User: The target is a DUF5062 family protein from Motilimonas: MKKVKNEAQLLKKALEIGLKYAAQRGYGQLEKYVTQKDKVEVVYRLLVQDKQITPLPADKEDSQQLKHKLIIWISKMLPADHELLK

The starting nanobody, numbered sequentially along its chain, is: QVQLQESGGGLEQPGGSLRLSCATSGVSSRIFFDGWYRQAPGKQRELVATFGSGGTTNYADFVEGRFTISRDNAKNTVYLQMNGLRPEDTAVYYCHALLYNYGTGRIGEYWGQGTQVTVSS

Predicted structure:
């Protein structure tokens, strides 16, 4: 398992960007209606559906693994010199 | 195939009550939120109430405490208890959900066919 610096801040950024992505797909009310835990799952499912990330095995879809997939995804999407990647 | 089926609409007098139901059937799925929209003739579809994933409820301002959304997870059914009905509540009421379909592996929004609520003037 790869350790990633600033994981909490990266997760926050991943949800920020992921929810904007979801809003562009028509799911713009997630902030009001969905818990933080379930926002992670919704973003994860959308990214898998749109082939932006590969799915975890079904028996590995626990909350921490979903968060980690989003952290890795956002780490690849941010500019290489972004402060959260240092 | 996921299906949302509304029931409980009908004709009521002002001040009366109706209870709408929306059952989700057809596949194993996880509902992230569901709820109710309405559309009166010549108007845009508007949100009425939402039951969120953590059990949080949200209501449009025009509800003014008259409607209550609830959910029976064992039946995969969301309800809208409508009290204090007014003629301006006349509309087709649509069930709406964001869900993940375990059978297809897809997440998406689903809509019911609508149920007519008519409140006499």
């Amino acid at each position: 398992m790869k350790k990633v610096k600033n994981e909490a801040q990266l997760l926050k950024k991943a949800l920020e960007i992921g929810l904007k992505y979801a809003a562009q797909r028509g799911y713009g009310q997630l902030e009001k209606y969905v818990t933080q835990k379930d926002k992670v799952e919704v973003v994860y499912r959308l990214l898998v559906q749109d082939k932006q990330i590969t799915p975890l095995p079904a028996d590995k879809e626990d909350s921490q693994q979903l968060k980690h997939k989003l952290i890795i995804w956002i780490s690849k999407m941010l500019p290489a010199d972004h402060e959260l990647l240092k | 195939q996921v299906q949302l089926q509304e029931s409980g609409g009908g004709l009521e007098q002002p001040g009366g009550s109706l209870r709408l139901s929306c059952a989700t059937s057809g596949v194993s799925s996880r509902i992230f939120f569901d709820g109710w929209y309405r559309q009166a003739p010549g108007k845009q579809r508007e949100l009425v109430a939402t039951f969120g994933s953590g059990g949080t409820t949200n209501y449009a301002d025009f509800v003014e405490g008259r409607f209550t959304i609830s959910r029976d997870n064992a039946k995969n059914t969301v309800y809208l208890q409508m009290n204090g009905l007014r003629p301006e509540d006349t509309a087709v009421y649509y069930c709406h959900a964001l869900l993940y379909n375990y059978g297809t592996g897809r997440i998406g929004e689903y809509w019911g066919q609508g149920t007519q609520v008519t409140v006499s003037s």

Reply: All structures and binding outcomes here are computer predictions, not measurements.

User: What do the binder edits G52→S, G54→D and Y100→W do together?

Reply: Computed binding goes down sharply. Originally, the two CDR2 glycines graze target Y33 and T35, while Y100 in CDR3 rests against target R45. The mutant cannot be placed reliably, and no single edit can be blamed.

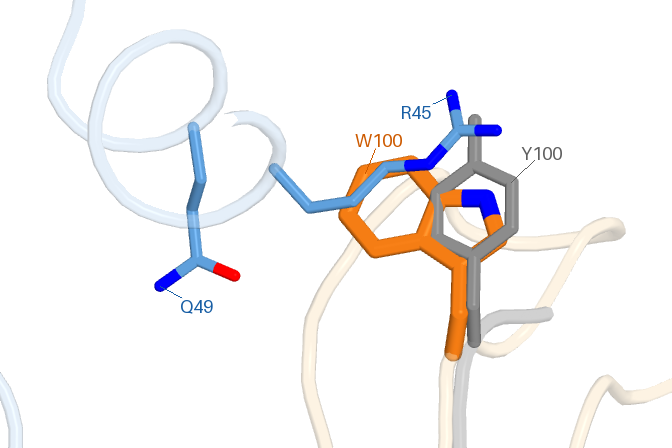
Y100→W near target R45 and Q49, with the old side chain gray, the new one orange and target residues blue. In every panel, a dashed line is a polar contact in that particular model; the discussion ignores those that don't recur across predictions.

User: What about F33→Q in the binder's CDR1?

Reply: Computed binding goes down. The phenylalanine lies against target L30, Y33 and V34, whereas the mutant's placement is uncertain. Polar glutamine probably suits this hydrophobic patch less well than a ring.

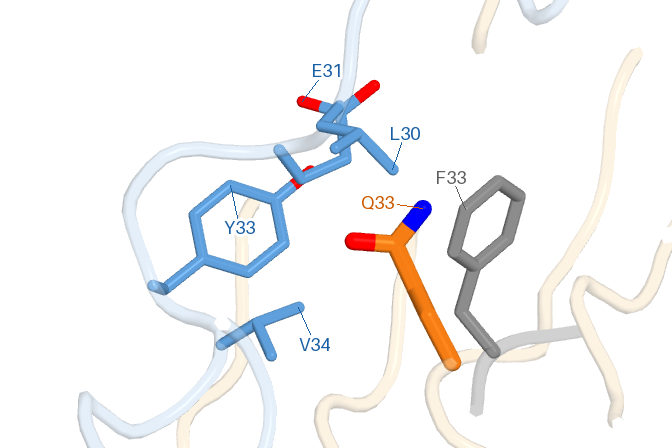
F33→Q with target L30, E31, Y33 and V34.

User: And N58→Y in CDR2?

Reply: Computed binding goes up, making this the best design so far. Asparagine touches only target Y33. Tyrosine also leans on target K32 and hydrogen-bonds to its backbone. That extra reach apparently outweighs a lost contact between binder F33 and target L30.

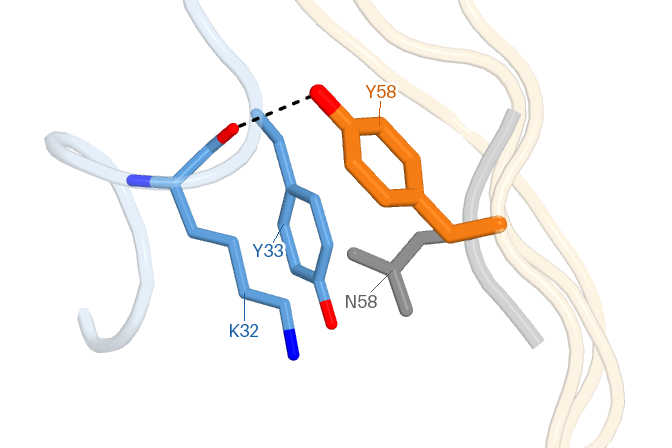
N58→Y beside target K32 and Y33.

User: Keeping Y58, what does G108→D in CDR3 do?

Reply: It sends computed binding far down. Glycine only brushes target Y27, and the mutant has no dependable docking. There may be little room here for a side chain.

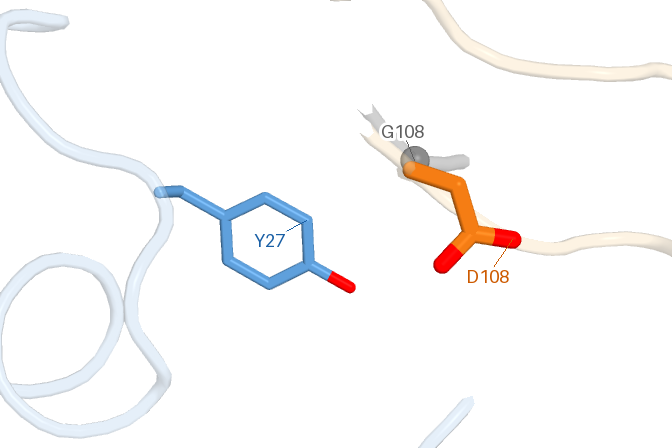
G108→D near target Y27, with the mutant overlaid on the earlier pose.

User: Suppose the binder gets R30→K, F33→Q and S53→A.

Reply: Computed binding goes down steeply, leaving the complex uncertain. Beforehand, R30 in CDR1 forms salt bridges with target D38 and E41, and S53 in CDR2 hydrogen-bonds to target D38 and the backbones of Y33 and T35. Alanine lacks serine's hydroxyl, but F33→Q already hurts alone, so the shares are unclear.

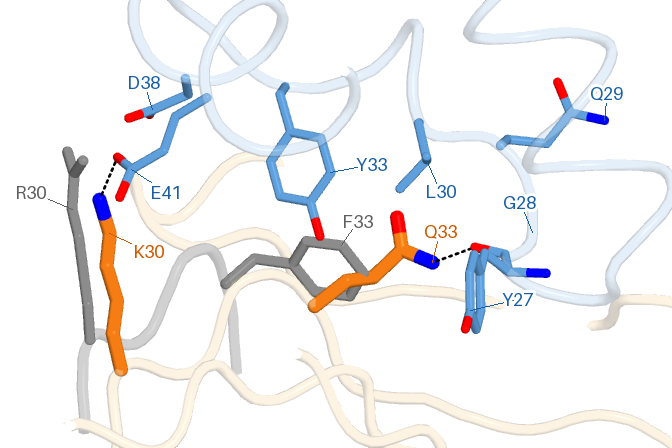
F33→Q and R30→K among target residues including L30, Y33, D38 and E41.

User: How does L98→G in CDR3 fare?

Reply: Computed binding stays about level, so L98 remains. Leucine meets target Y27 and L30, while glycine hardly reaches L30. Elsewhere, binder H96 and E109 gain target Q29, binder F33 trades target V34 for L30, and binder Y58 loses target K32. These changes may cancel out.

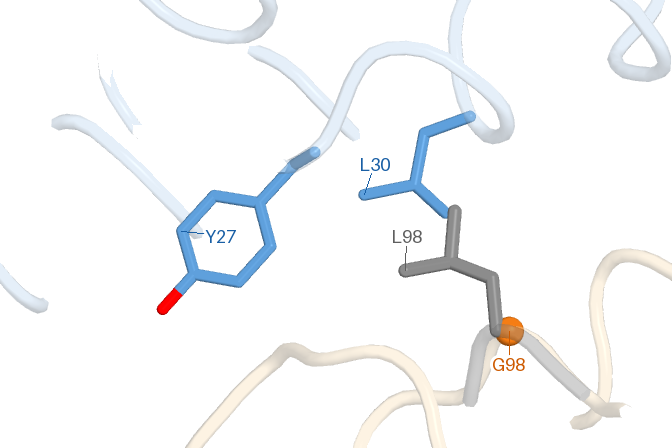
L98→G with target Y27 and L30.

User: What happens with binder Y58→K?

Reply: Computed binding goes down a long way, with no trustworthy placement. The ring against target K32 and Y33 is gone, and a positive charge beside K32 may be repelled.

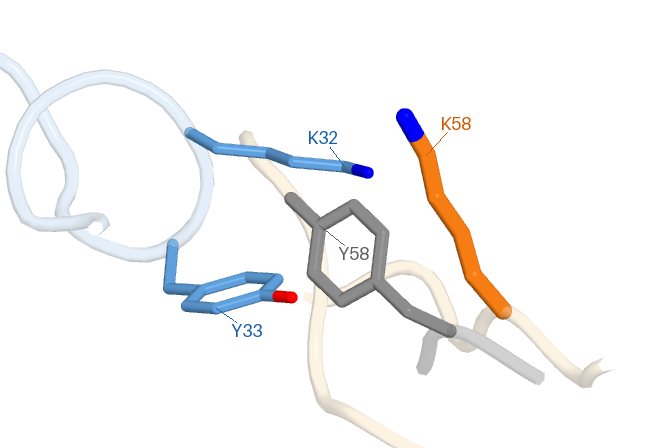
Y58→K by target K32 and Y33, superimposed on the earlier pose.

User: And binder F32→M, Y58→S and I107→V together?

Reply: Computed binding goes down heavily. Before the edits, F32 in CDR1 covers target D38, E41 and V42, and I107 in CDR3 lies against target V42, R45 and L46. Removing two rings and shortening isoleucine plausibly costs packing, though the mutant's contacts are unresolved.

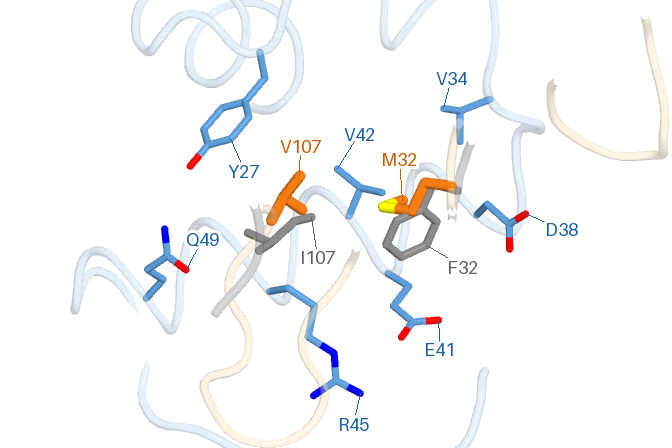
I107→V and F32→M on the earlier pose, near target D38, E41, V42 and R45.

User: What does binder F33→Y give?

Reply: Computed binding goes up, and the edit joins Y58 in the best design so far. Both rings sit against the target's Y33 and V34, so the contacts don't explain the gain.

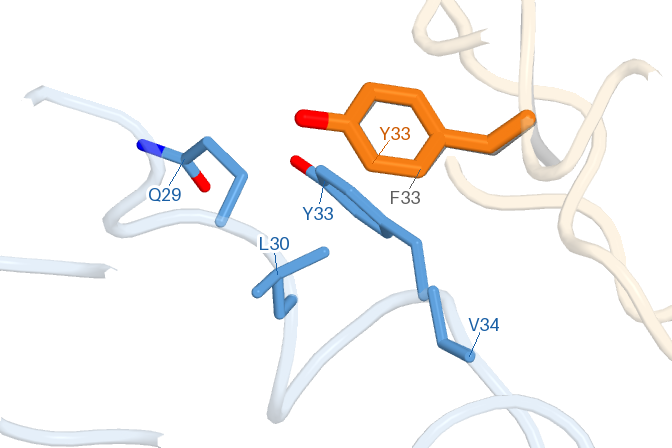
Binder F33→Y with target Q29, L30, Y33 and V34.

User: How about G105→S, I107→L and E109→H in CDR3?

Reply: Together they take computed binding up, and all three are carried forward. Binder position 105 still only skims target Q49. Leucine at 107 keeps target V42 and a backbone hydrogen bond to Q49, but exchanges target R45 and L46 for packing and a backbone hydrogen bond with Y27. Histidine at 109 stays against target Y27 and adds a hydrogen bond to G26's backbone. A closer hold on this target loop may explain the gain, but no edit is isolated.

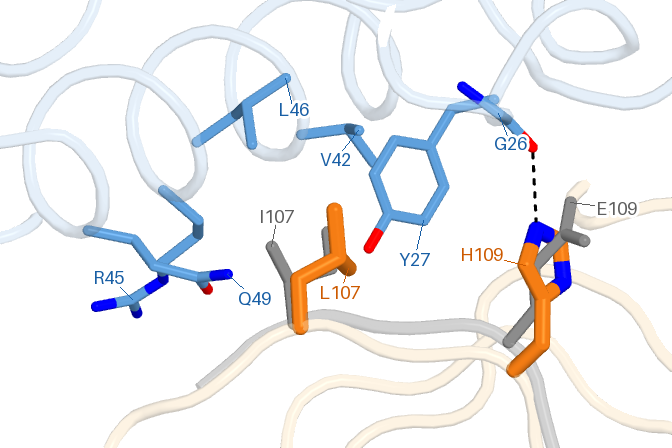
I107→L and E109→H with target G26, Y27, V42, R45, L46 and Q49.

User: What about R106→Y in the same binder loop?

Reply: Computed binding is essentially unchanged, and R106 stays. Either side chain rests on target Q49, suggesting that this contact needs no charge.

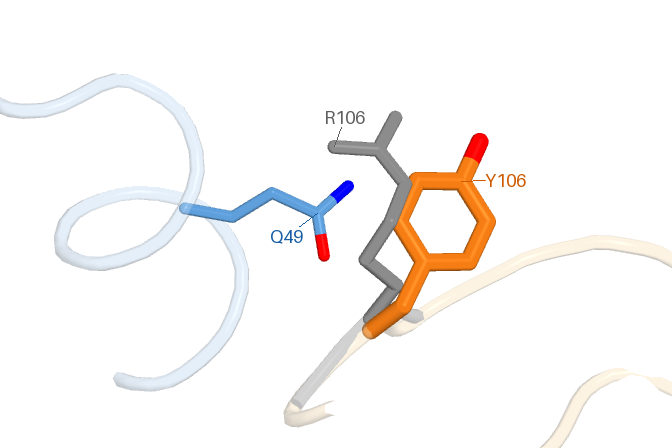
R106→Y beside target Q49.

User: And binder Y100→L?

Reply: Computed binding goes far down. Tyrosine lies against target R45, but leucine finds no lasting partner and the binder shifts. An aromatic face can pair favorably with arginine's flat, charged group, which may be what leucine lacks.

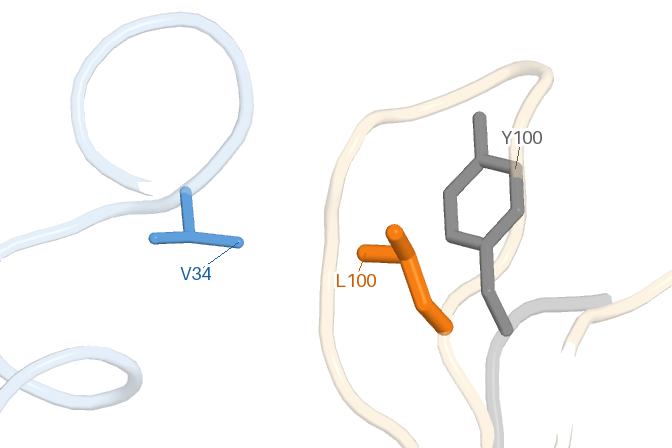
Y100→L and target V34, with the old binder overlaid on the new pose.

User: What comes of binder T50→I, Y58→E and G108→L?

Reply: Computed binding goes down greatly, even though E58 forms a salt bridge with target K32 and a hydrogen bond to target Y33. Position 50 in CDR2 still touches that tyrosine, while L108 has no consistent contact. Binder Y33 swaps target V34 for L30 and the backbone of Y27. The contacts don't reveal a culprit, but new polar bonds evidently guarantee nothing.

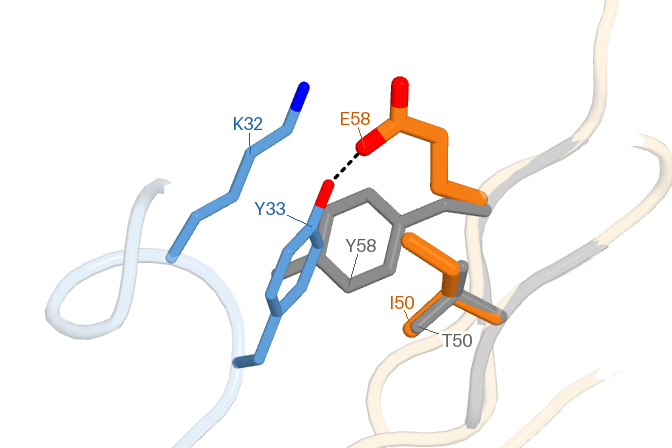
Y58→E and T50→I by target K32 and Y33, with the old binder aligned to the new pose.

User: What does binder Y58→S do alone?

Reply: Computed binding goes down. Serine scarcely reaches target Y33 and loses the packing and hydrogen bond with target K32. Its hydroxyl probably sits on too short a side chain to replace tyrosine.

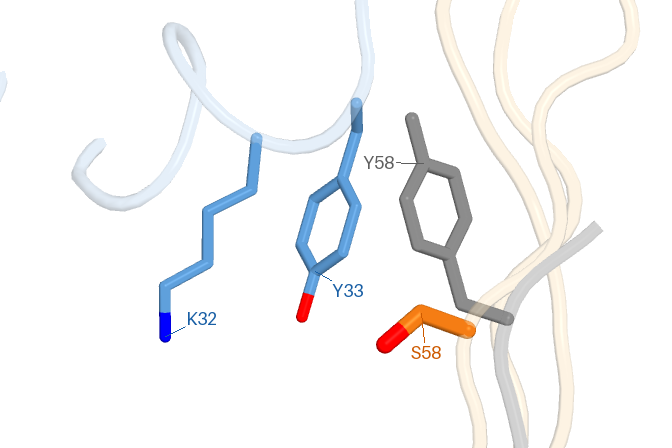
Y58→S with target K32 and Y33.

User: How does binder Y100→K turn out?

Reply: It drives computed binding down sharply, and no clear binding arrangement emerges. Lysine replaces the ring next to target R45 with a like charge, which probably repels it.

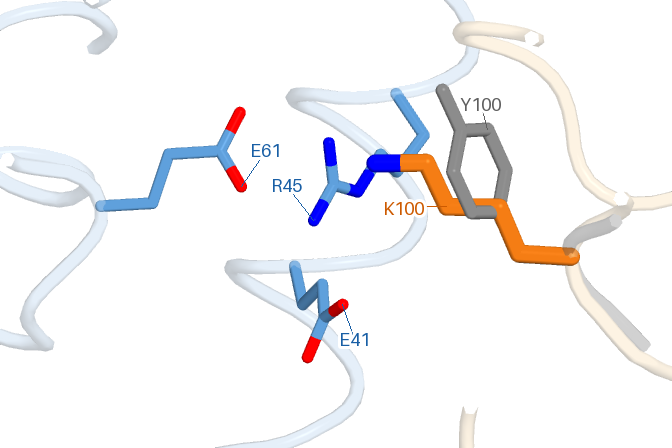
Y100→K on the earlier pose, with target E41, R45 and E61.

User: And binder L107→Y?

Reply: Computed binding goes down by a wide margin. Tyrosine retains the backbone hydrogen bonds to target Y27 and Q49, still touches Y27 and V42, and adds target R45. The contacts don't account for the loss, though the ring may be too bulky.

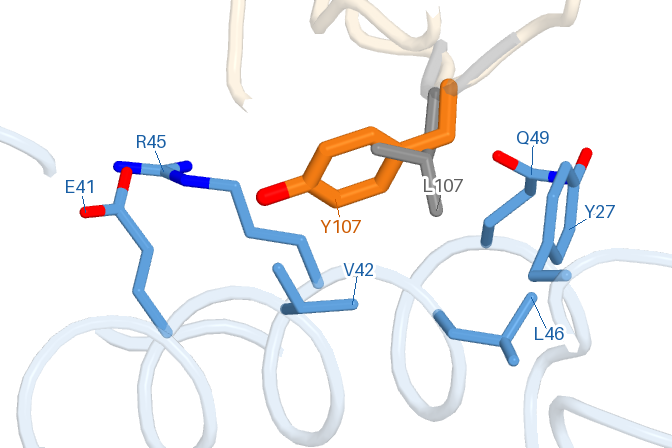
L107→Y among target Y27, E41, V42, R45, L46 and Q49.

User: What about binder R30→K, Y58→N and H109→F?

Reply: Computed binding holds roughly steady, and none is adopted. Lysine preserves the salt bridges with target D38 and E41. Asparagine still touches target K32 and Y33, and phenylalanine meets target G26 and Y27, but the hydrogen bonds to the K32 and G26 backbones disappear. Since tyrosine outperforms asparagine at 58 in an earlier mutant, these edits may offset one another.

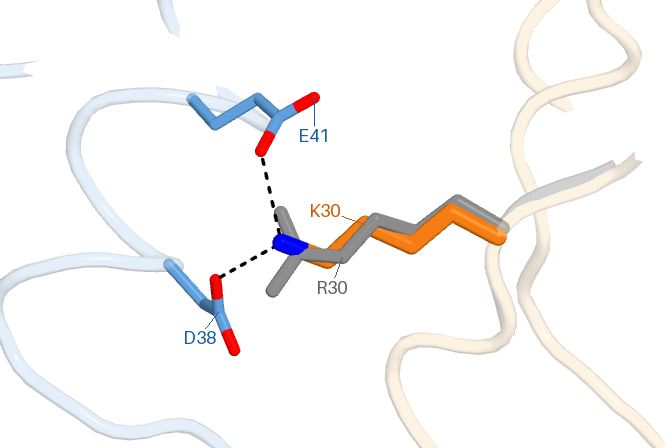
R30→K with target D38 and E41.

User: What does binder L107→K do?

Reply: Computed binding goes down steeply, and the mutant's position is unresolved. Leucine nestles against target Y27 and V42, a largely nonpolar spot near target R45 that likely disfavors a positive charge.

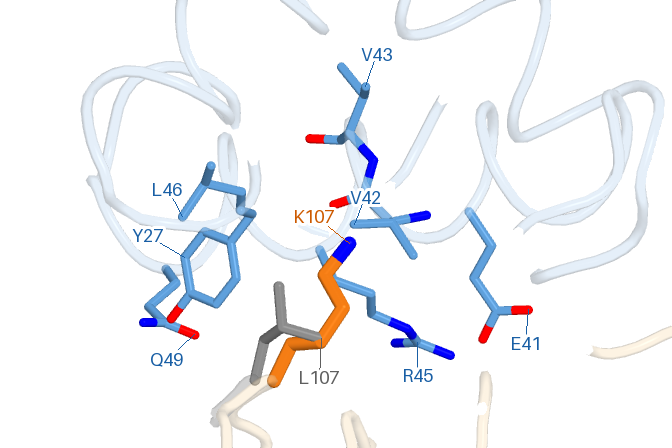
L107→K on the earlier pose, near target Y27, V42, R45 and Q49.

User: Which design is best overall?

Reply: The one carrying F33→Y, N58→Y, G105→S, I107→L and E109→H. Its computed binding is far above the starting design's, and its interface is confidently predicted.

Its sequence is: QVQLQESGGGLEQPGGSLRLSCATSGVSSRIFYDGWYRQAPGKQRELVATFGSGGTTYYADFVEGRFTISRDNAKNTVYLQMNGLRPEDTAVYYCHALLYNYGTSRLGHYWGQGTQVTVSS

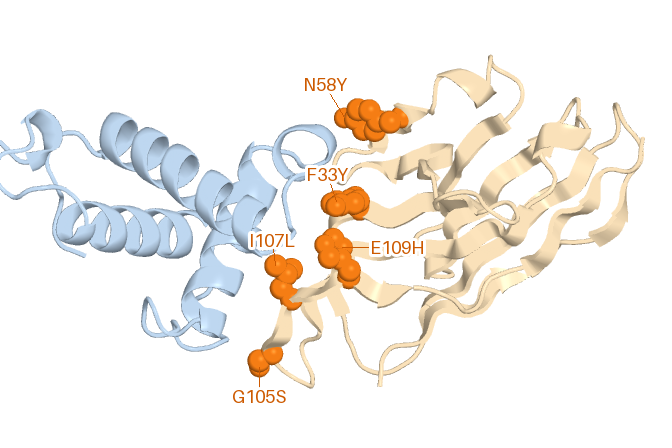
The final complex, with the target pale blue, the binder pale orange and side chains that differ from the start as orange spheres.

User: What does this target want from a binder?

Reply: The predictions favor tyrosines at binder positions 33, 58 and 100, the first two against the target's K32–V34 stretch and the third against its R45. They also favor a medium-sized aliphatic residue at binder 107, against target V42. The best combination pairs leucine there with H109 along target G26 and Y27.

The target's acidic D38 and E41 meet a positive residue at binder 30, with binder F32 packing alongside and S53 supplying hydrogen bonds, although none of these is edited alone. Binder positions 98 and 106 appear more tolerant.

The predictions argue against glutamine at binder 33, serine or lysine at 58, leucine or lysine at 100, and tyrosine or lysine at 107. Binder G108 seems best left as glycine.